# Fitting a helical minibinder to a Thermus GAF domain

The target, a GAF domain-containing protein from Thermus, offers a surface formed by a long helix at the end of its chain and a shorter one near the beginning. Leucines, alanines and glycines make it largely nonpolar, with charged side chains along its borders. A 78-residue minibinder lays two helices across it.

Target sequence: MGSPPGTHLPQALLPLLRQGLTGLPKALEGVAQALEAHRAYLFRLEERQGTWYTSQLAEWAGEGVSPQIQNPALQDLPMEEAGYGRWLRRFLANQSVGGPVAAFPQEEQPLLLAQEIQSLLVVPIFVEGRLWGFLGVDDCLRERQFTQEEEALLRLLAEALAQTLELWERARWLGF

Starting binder: MERERIDERELKRAAKQFREKLEENLVSLISLAAGALKNGGTEEFYEVVRELRKQPRREYLEFLRELARLRRRARRRR

Co-folded model of the target and the binder:
């Protein structure tokens, strides 16, 4: 028997994720350090009336780069209108986005370059079969491609987070 | 028929404890897997992940037991 349908888990979790995942920035530090990256982060994706929006939920930023956790441009960002339709389509197909920002479509570059990003790797997160968000790292010094092993680390983190969210959903079904 | 009502304070406490344990497991998984990749390579990385992914289910089962206990207490107060 699968999980019950009709969940409010994503809506109920946003305040808790921002308040209750105090260890996540520290864990993101480990990922960033293992990948020799300068930021690691978690974004939420939500579809509202046919439009997909994204918001940054958590971040670790290393010495020498500006933290983006308080950047209002990364909150309720409409993916298609902001020029990130390509990212959305790849995420919906369970595909990563990665590589040097300079090789990305021009519409994607201004927001990424404003964050001092030279290259990045982001992977989608699916919770109960639905696109929930994405997890990624920034390299602010080098234009590079990330290896399959480096992507596997990020995808593993995304799967572990998805498992956590699924278990919270099951708990909600049982009495909340 | 009346539905059972768990004490809201006890329910919030149980949910908070469950969430905290899941967060601790996630942090441990990420930290240990990143360390394994850095020091031991791909095979150790996958082994660490496979073992640590079992922990959230154990915490979930403990939460279900606590929830069942709270529901029994709510029935006795009627």

The structures here are modeled, so every effect on binding is a prediction rather than a measurement. Each variant makes two changes to the parent, the best design so far. The binder's first helix carries the changed positions up to 38, and its second carries the rest. Residues belong to the binder unless marked as the target's.

## 1. Arg19 to Glu and Leu37 to Phe

Arg19 rests against target Gly20, while Leu37 grazes target Glu149 and Leu153. The variant is expected to be a much stronger binder and becomes the parent.

Phe37 packs against target Glu149, Glu150 and Leu153, whereas Glu19 only brushes target Leu16 and Trp168. The larger ring plausibly fills space that leucine leaves open, though either change could contribute.

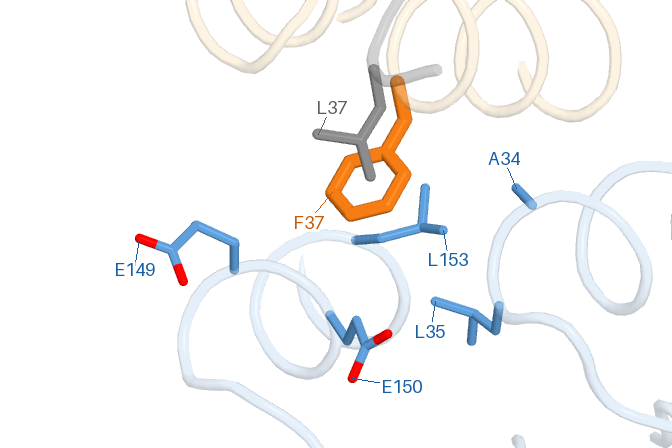
Leu37 to Phe beside target Glu149, Glu150 and Leu153, with the old side chain gray, the new one orange and target residues blue. These views use one predicted model apiece and draw its polar contacts as dashes; the description keeps to bonds found in a majority of the models.

## 2. Lys38 to Gln and Tyr60 to Trp

Lys38 touches target Ala34, and Tyr60 lies against target Leu167, Arg170, Ala171 and Leu174. A much weaker binder is expected. The model finds no reliable placement for it, leaving no contacts to show which change matters.

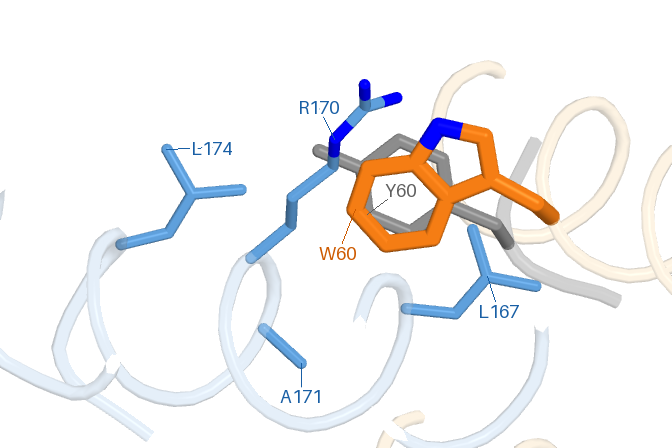
Tyr60 to Trp near target Leu167, Arg170, Ala171 and Leu174.

## 3. Ile30 to Val and Ala34 to Met

Ile30 packs against target Ala27 and Leu157, and the binder's Ala34 meets target Gly30 and Val31. This pair is expected to make a much weaker binder.

Val30 touches target Ala27 and Gly30 but no longer reaches the leucine, while Met34 moves its contact to target Ala34. Shortening one side chain and lengthening its neighbor may spoil the close fit between helices.

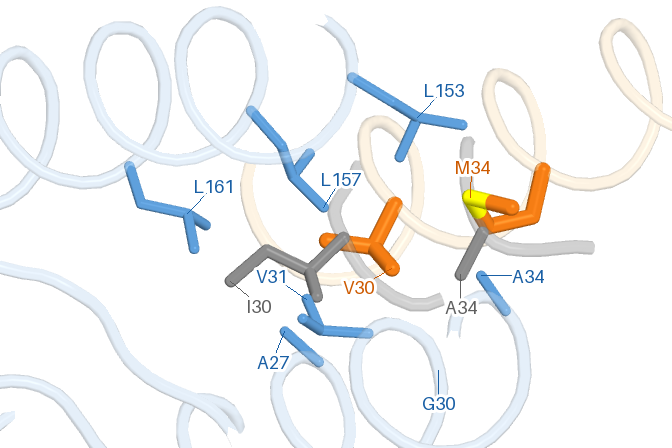
Ile30 to Val and Ala34 to Met near target Ala27, Gly30, Val31 and Leu157.

## 4. Ala34 to Tyr and Leu67 to Ala

Ala34 sits against target Gly30 and Val31, and Leu67 against target Leu174. The variant is expected to be a much weaker binder, and its position on the target is uncertain. Tyrosine may be too bulky so near the target's backbone, and alanine offers less nonpolar surface than leucine.

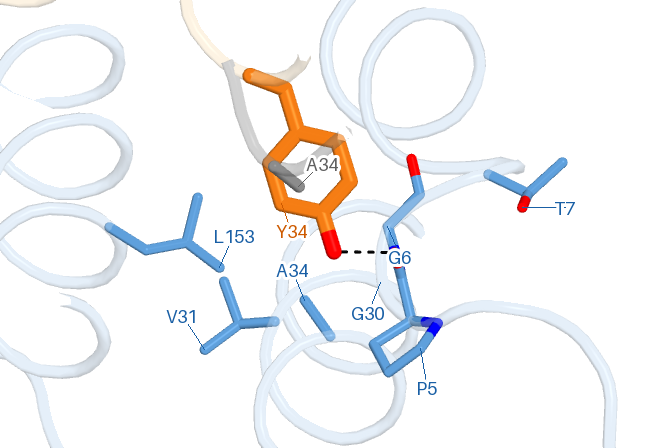
Ala34 to Tyr near target Gly30, Val31 and Ala34.

## 5. Glu19 to Leu and Leu22 to Phe

Glu19 makes only glancing contact, but Leu22 nestles among target Thr164, Leu167 and Trp168. Together these changes are expected to give a much weaker binder.

The binder shifts, with Leu19 on target Leu167 and Trp168, and Phe22 on target Gln163 and Leu167. Leu26 loses target Leu161 and Thr164, suggesting that the added bulk displaces existing packing.

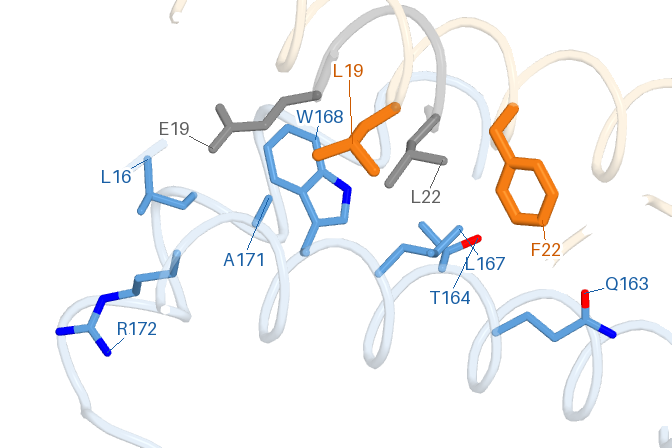
Leu22 to Phe and Glu19 to Leu near target Thr164, Leu167 and Trp168.

## 6. Phe37 to Met and Leu64 to His

Phe37 covers target Glu149, Glu150 and Leu153, and Leu64 touches target Leu174. The expectation is a weaker binder.

His64 keeps its contact, but Met37 loses target Glu149, and some packing along the first helix disappears. Flexible methionine may fill the site less well than a ring, or polar histidine may suit a leucine neighbor poorly.

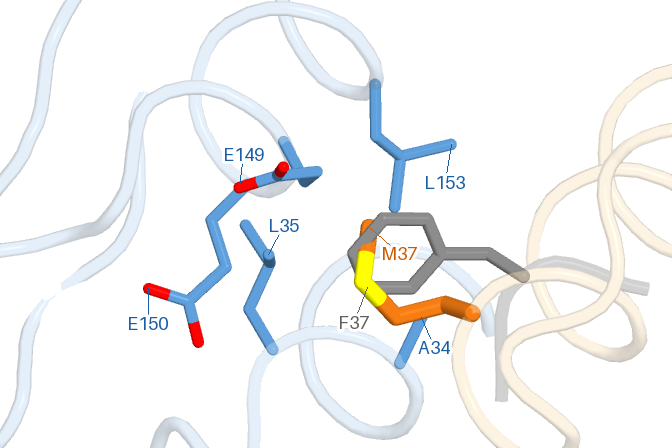
Phe37 to Met beside target Glu149, Glu150 and Leu153.

## 7. Leu22 to Phe and Glu23 to Asp

Leu22 contacts target Thr164, Leu167 and Trp168, while Glu23 lies on target Gly20. This variant is expected to be a much weaker binder, with no dependable docking arrangement. Phe22 recurs from variant 5, hinting at crowding, although aspartate's poor helix-forming tendency could also contribute.

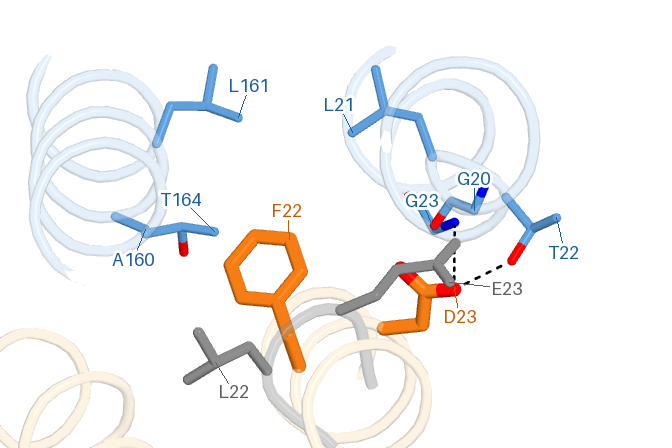
Glu23 to Asp and Leu22 to Phe near target Gly20, Leu21 and Thr164.

## 8. Ser31 to Ile and Arg71 to Val

Ser31 skims target Ala27, and Arg71 skims target Leu174. The result is expected to be a much weaker binder, which the model cannot place with confidence. Such light original contacts do not explain the loss.

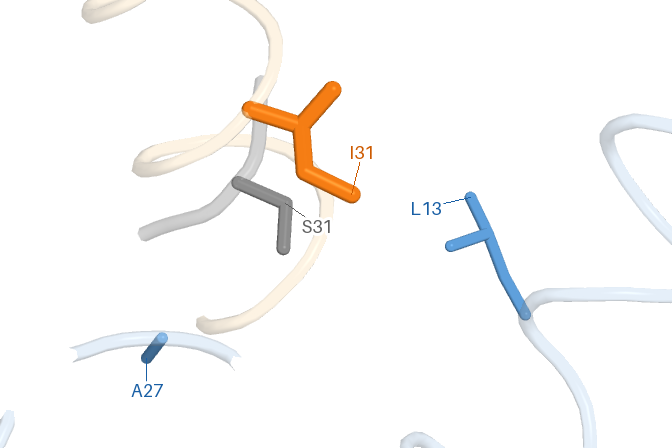
Ser31 to Ile near target Leu13 and Ala27.

## 9. Phe37 to Leu and Phe63 to Leu

Phe37 rests on target Glu149, Glu150 and Leu153, and Phe63 on target Ala171. With both rings replaced, a weaker binder is expected.

The binder moves, Leu37 retains only target Glu149, and Leu63 has no lasting contact. This fits a benefit from phenylalanine at 37 without isolating it.

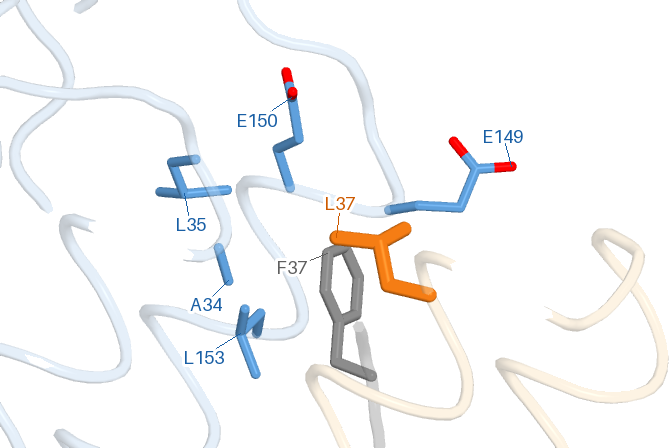
Phe37 to Leu beside target Glu149, Glu150 and Leu153.

## 10. Arg53 to Glu and Leu67 to Met

Arg53 forms a salt bridge with target Glu159 and a hydrogen bond involving the backbone with target Gln163. Leu67 touches target Leu174. The variant is expected to be a much weaker binder, and no trustworthy complex emerges. Reversing the charge could turn attraction to target Glu159 into repulsion, though Met67 may share responsibility.

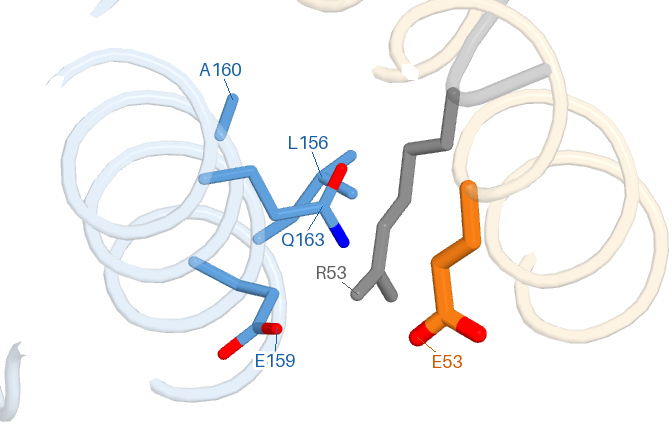
Arg53 to Glu near target Glu159 and Gln163.

## 11. Phe18 to Tyr and Val27 to Leu

Phe18 packs on target Ala171, and Val27 on target Gly23. These modest changes are expected to produce a much weaker binder, whose placement is unresolved. Tight packing against such small residues may leave little tolerance for an added hydroxyl or different branching.

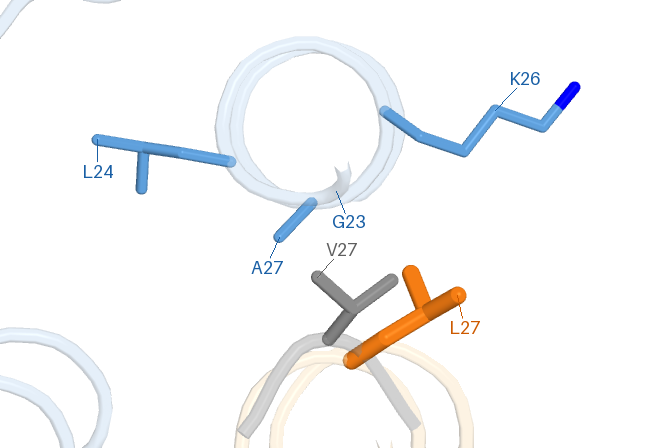
Val27 to Leu near target Gly23, Leu24 and Ala27.

## 12. Ser31 to Met and Tyr60 to Met

Ser31 lightly touches target Ala27, while Tyr60 spans target Leu167, Arg170, Ala171 and Leu174. This combination is expected to be a weaker binder.

Met31 reaches target Gly30, but the binder's Ala34 loses its packing, and Met60 keeps only target Leu167. Arg57 gains a salt bridge to target Glu166 while approaching the like-charged target Arg170. The lost packing may outweigh the gains.

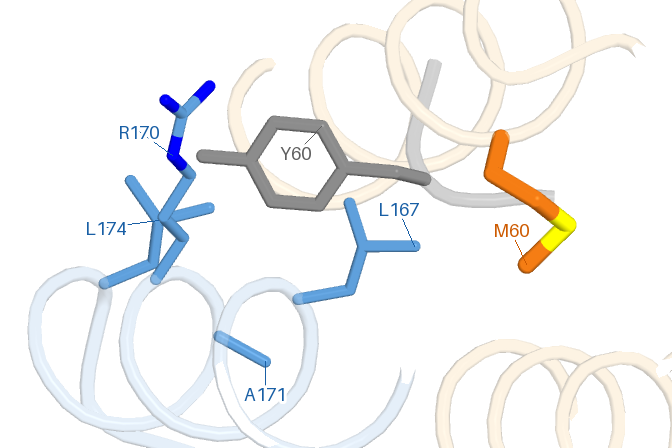
Tyr60 to Met near target Leu167, Arg170, Ala171 and Leu174.

## 13. Leu26 to Lys and Ile30 to Met

Leu26 sits among target Ala160, Leu161 and Thr164, and Ile30 touches target Ala27 and Leu157. A much weaker binder is expected, with no convincing bound position. Burying lysine's charge in this largely nonpolar patch is a likely cost, though Met30's effect cannot be separated.

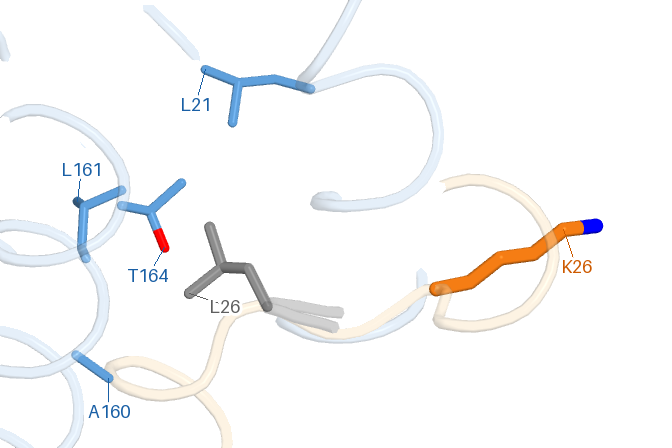
Leu26 to Lys, overlaid on the parent's pose, near target Ala160, Leu161 and Thr164.

## 14. Leu11 to Val and Ser31 to Gly

Leu11 packs against target Phe176, and Ser31 just reaches target Ala27. The variant is expected to be a weaker binder.

Val11 touches target Gly175 instead, and Gly31 makes no persistent contact. Valine's shorter reach or glycine's tendency to loosen helices could account for the decline.

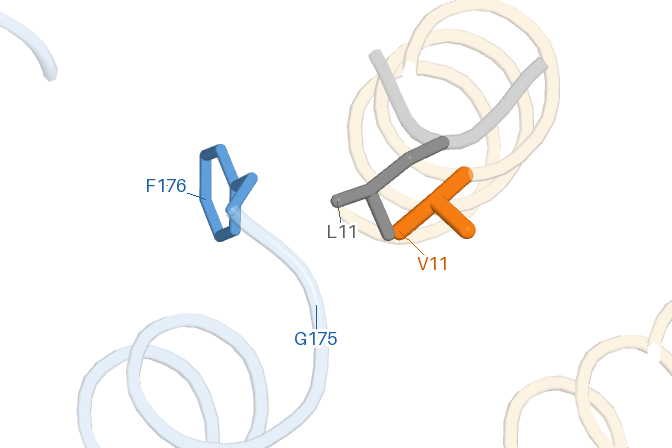
Leu11 to Val beside target Gly175 and Phe176.

## 15. Phe18 to Leu and Leu67 to Tyr

Phe18 contacts target Ala171, and Leu67 contacts target Leu174. This pair is expected to yield a much weaker binder.

Both replacements keep those partners, while Leu22 loses target Thr164 and Arg53 loses its hydrogen bond to target Gln163. The contacts do little to explain so large a drop.

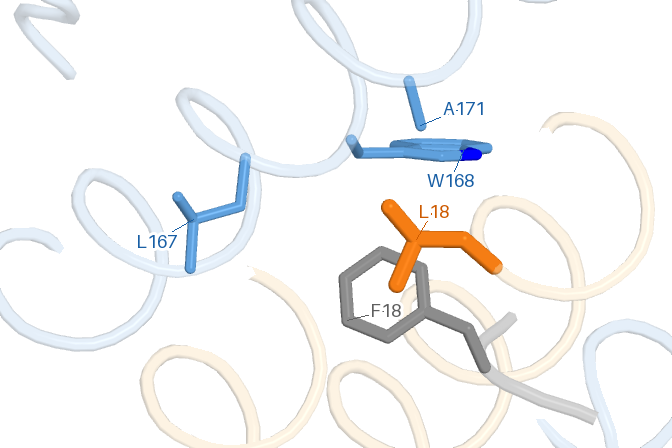
Phe18 to Leu near target Leu167, Trp168 and Ala171.

## 16. Glu23 to Met and Val27 to Ile

Glu23 lies against target Gly20, and Val27 against target Gly23. The variant is expected to be a much stronger binder, and it becomes the new parent.

The binder shifts, with Met23 packing on target Trp168 and Ile27 staying on target Gly23. Lys12 gains a hydrogen bond to the backbone of target Phe176, and Leu11 moves to target Leu174. Methionine plausibly suits the aromatic face better than a charged residue would, while isoleucine adds bulk but keeps valine's branching. Neither is tested alone.

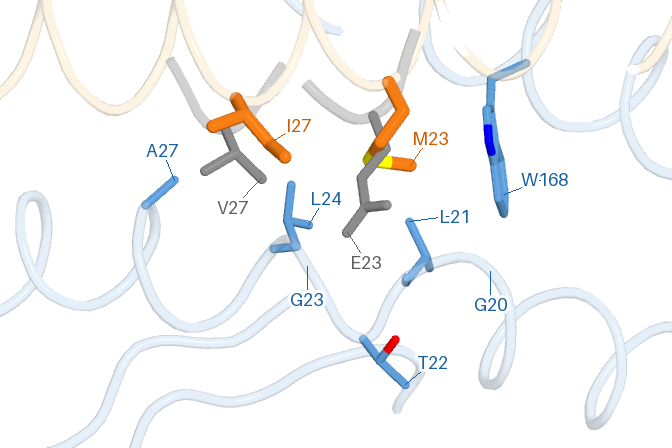
Glu23 to Met and Val27 to Ile near target Gly20, Gly23 and Trp168.

## 17. Tyr60 to Trp and Leu67 to Met

In the new parent, Tyr60 touches only target Leu167, and Leu67 has no regular target partner. The changes are expected to make a much weaker binder.

Trp60 spreads over target Leu167, Arg170, Ala171 and Leu174, and Met67 grazes that last residue. Meanwhile Leu11 loses target Leu174, and Lys12 loses its hydrogen bond. Gains on the second helix may come at the first helix's expense.

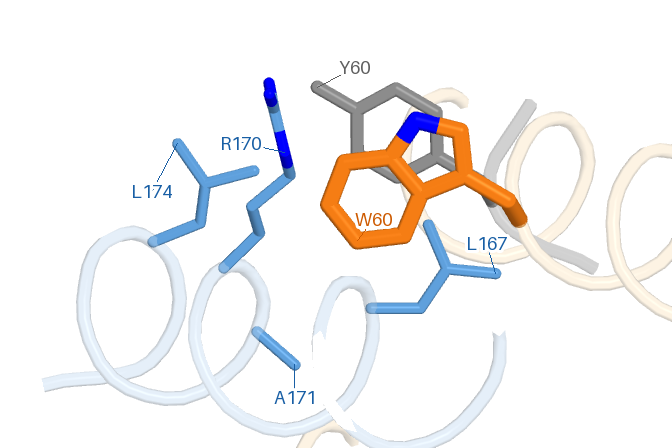
Tyr60 to Trp near target Leu167, Arg170, Ala171 and Leu174.

## 18. Leu52 to Phe and Tyr60 to Trp

Leu52 has no consistent contact with the target, and Tyr60 rests on target Leu167. The variant is expected to be a comparable binder, so the parent stays.

Phe52 remains off the interface, and Trp60 touches only target Leu167. Tryptophan thus seems tolerable here, which casts suspicion on Met67 in variant 17.

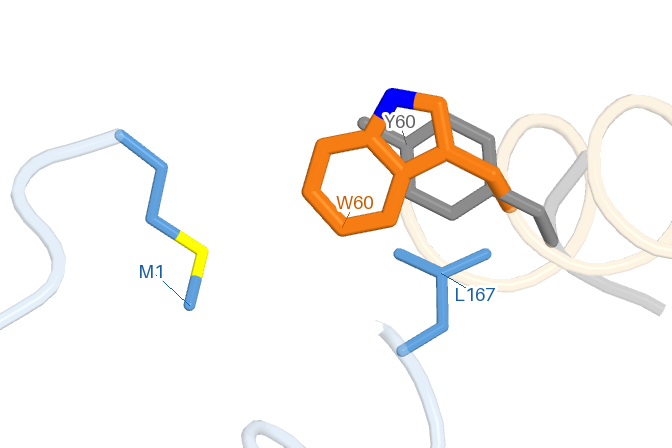
Tyr60 to Trp with target Met1 and Leu167.

## The resulting design

The best design is variant 16, which carries Arg19 to Glu, Glu23 to Met, Val27 to Ile and Leu37 to Phe. It is expected to be a much stronger binder than the starting design, and its interface is modeled with confidence.

Final binder: MERERIDERELKRAAKQFEEKLMENLISLISLAAGAFKNGGTEEFYEVVRELRKQPRREYLEFLRELARLRRRARRRR

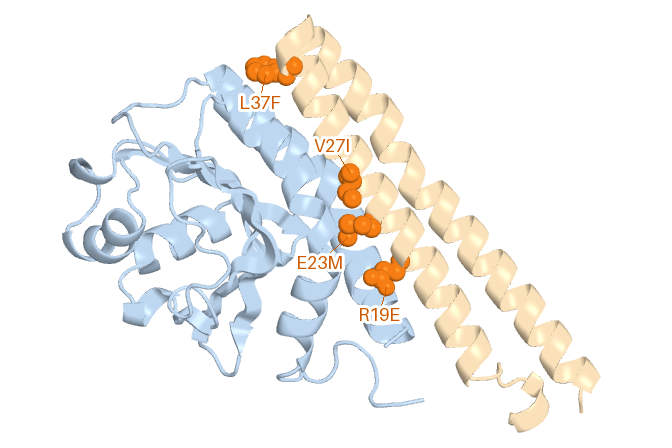
The final complex, with the target pale blue, the binder pale orange and the side chains that differ from the start as orange spheres.

## What this target wants

The predictions favor a nonpolar stripe along the binder's first helix. Leu22, Met23 and Leu26 gather around target Trp168, Leu29 and Ile30 meet target Leu161, and Phe37 covers target Leu153. Close fits appear to suit Phe18 on target Ala171, branched Ile27 on target Gly23 and small Ala34 on target Gly30. On the second helix, Phe45, Tyr46 and Val49 cover target Leu156, and an aromatic residue at 60 meets target Leu167.

Polar contacts line the edges: Glu19 forms a salt bridge with target Arg172, while Lys12, Lys38 and Thr42 hydrogen-bond to target Phe176, Gln33 and Glu149, respectively.

Because the changes come in pairs, the cautions are inferences. The predictions favor avoiding extra bulk at 22 and 34, a charge at 26, an acid at 53 and smaller side chains at 18, 30 and 37. They also favor keeping Ser31 and Leu67, since every variant that replaces either is expected to be a weaker binder.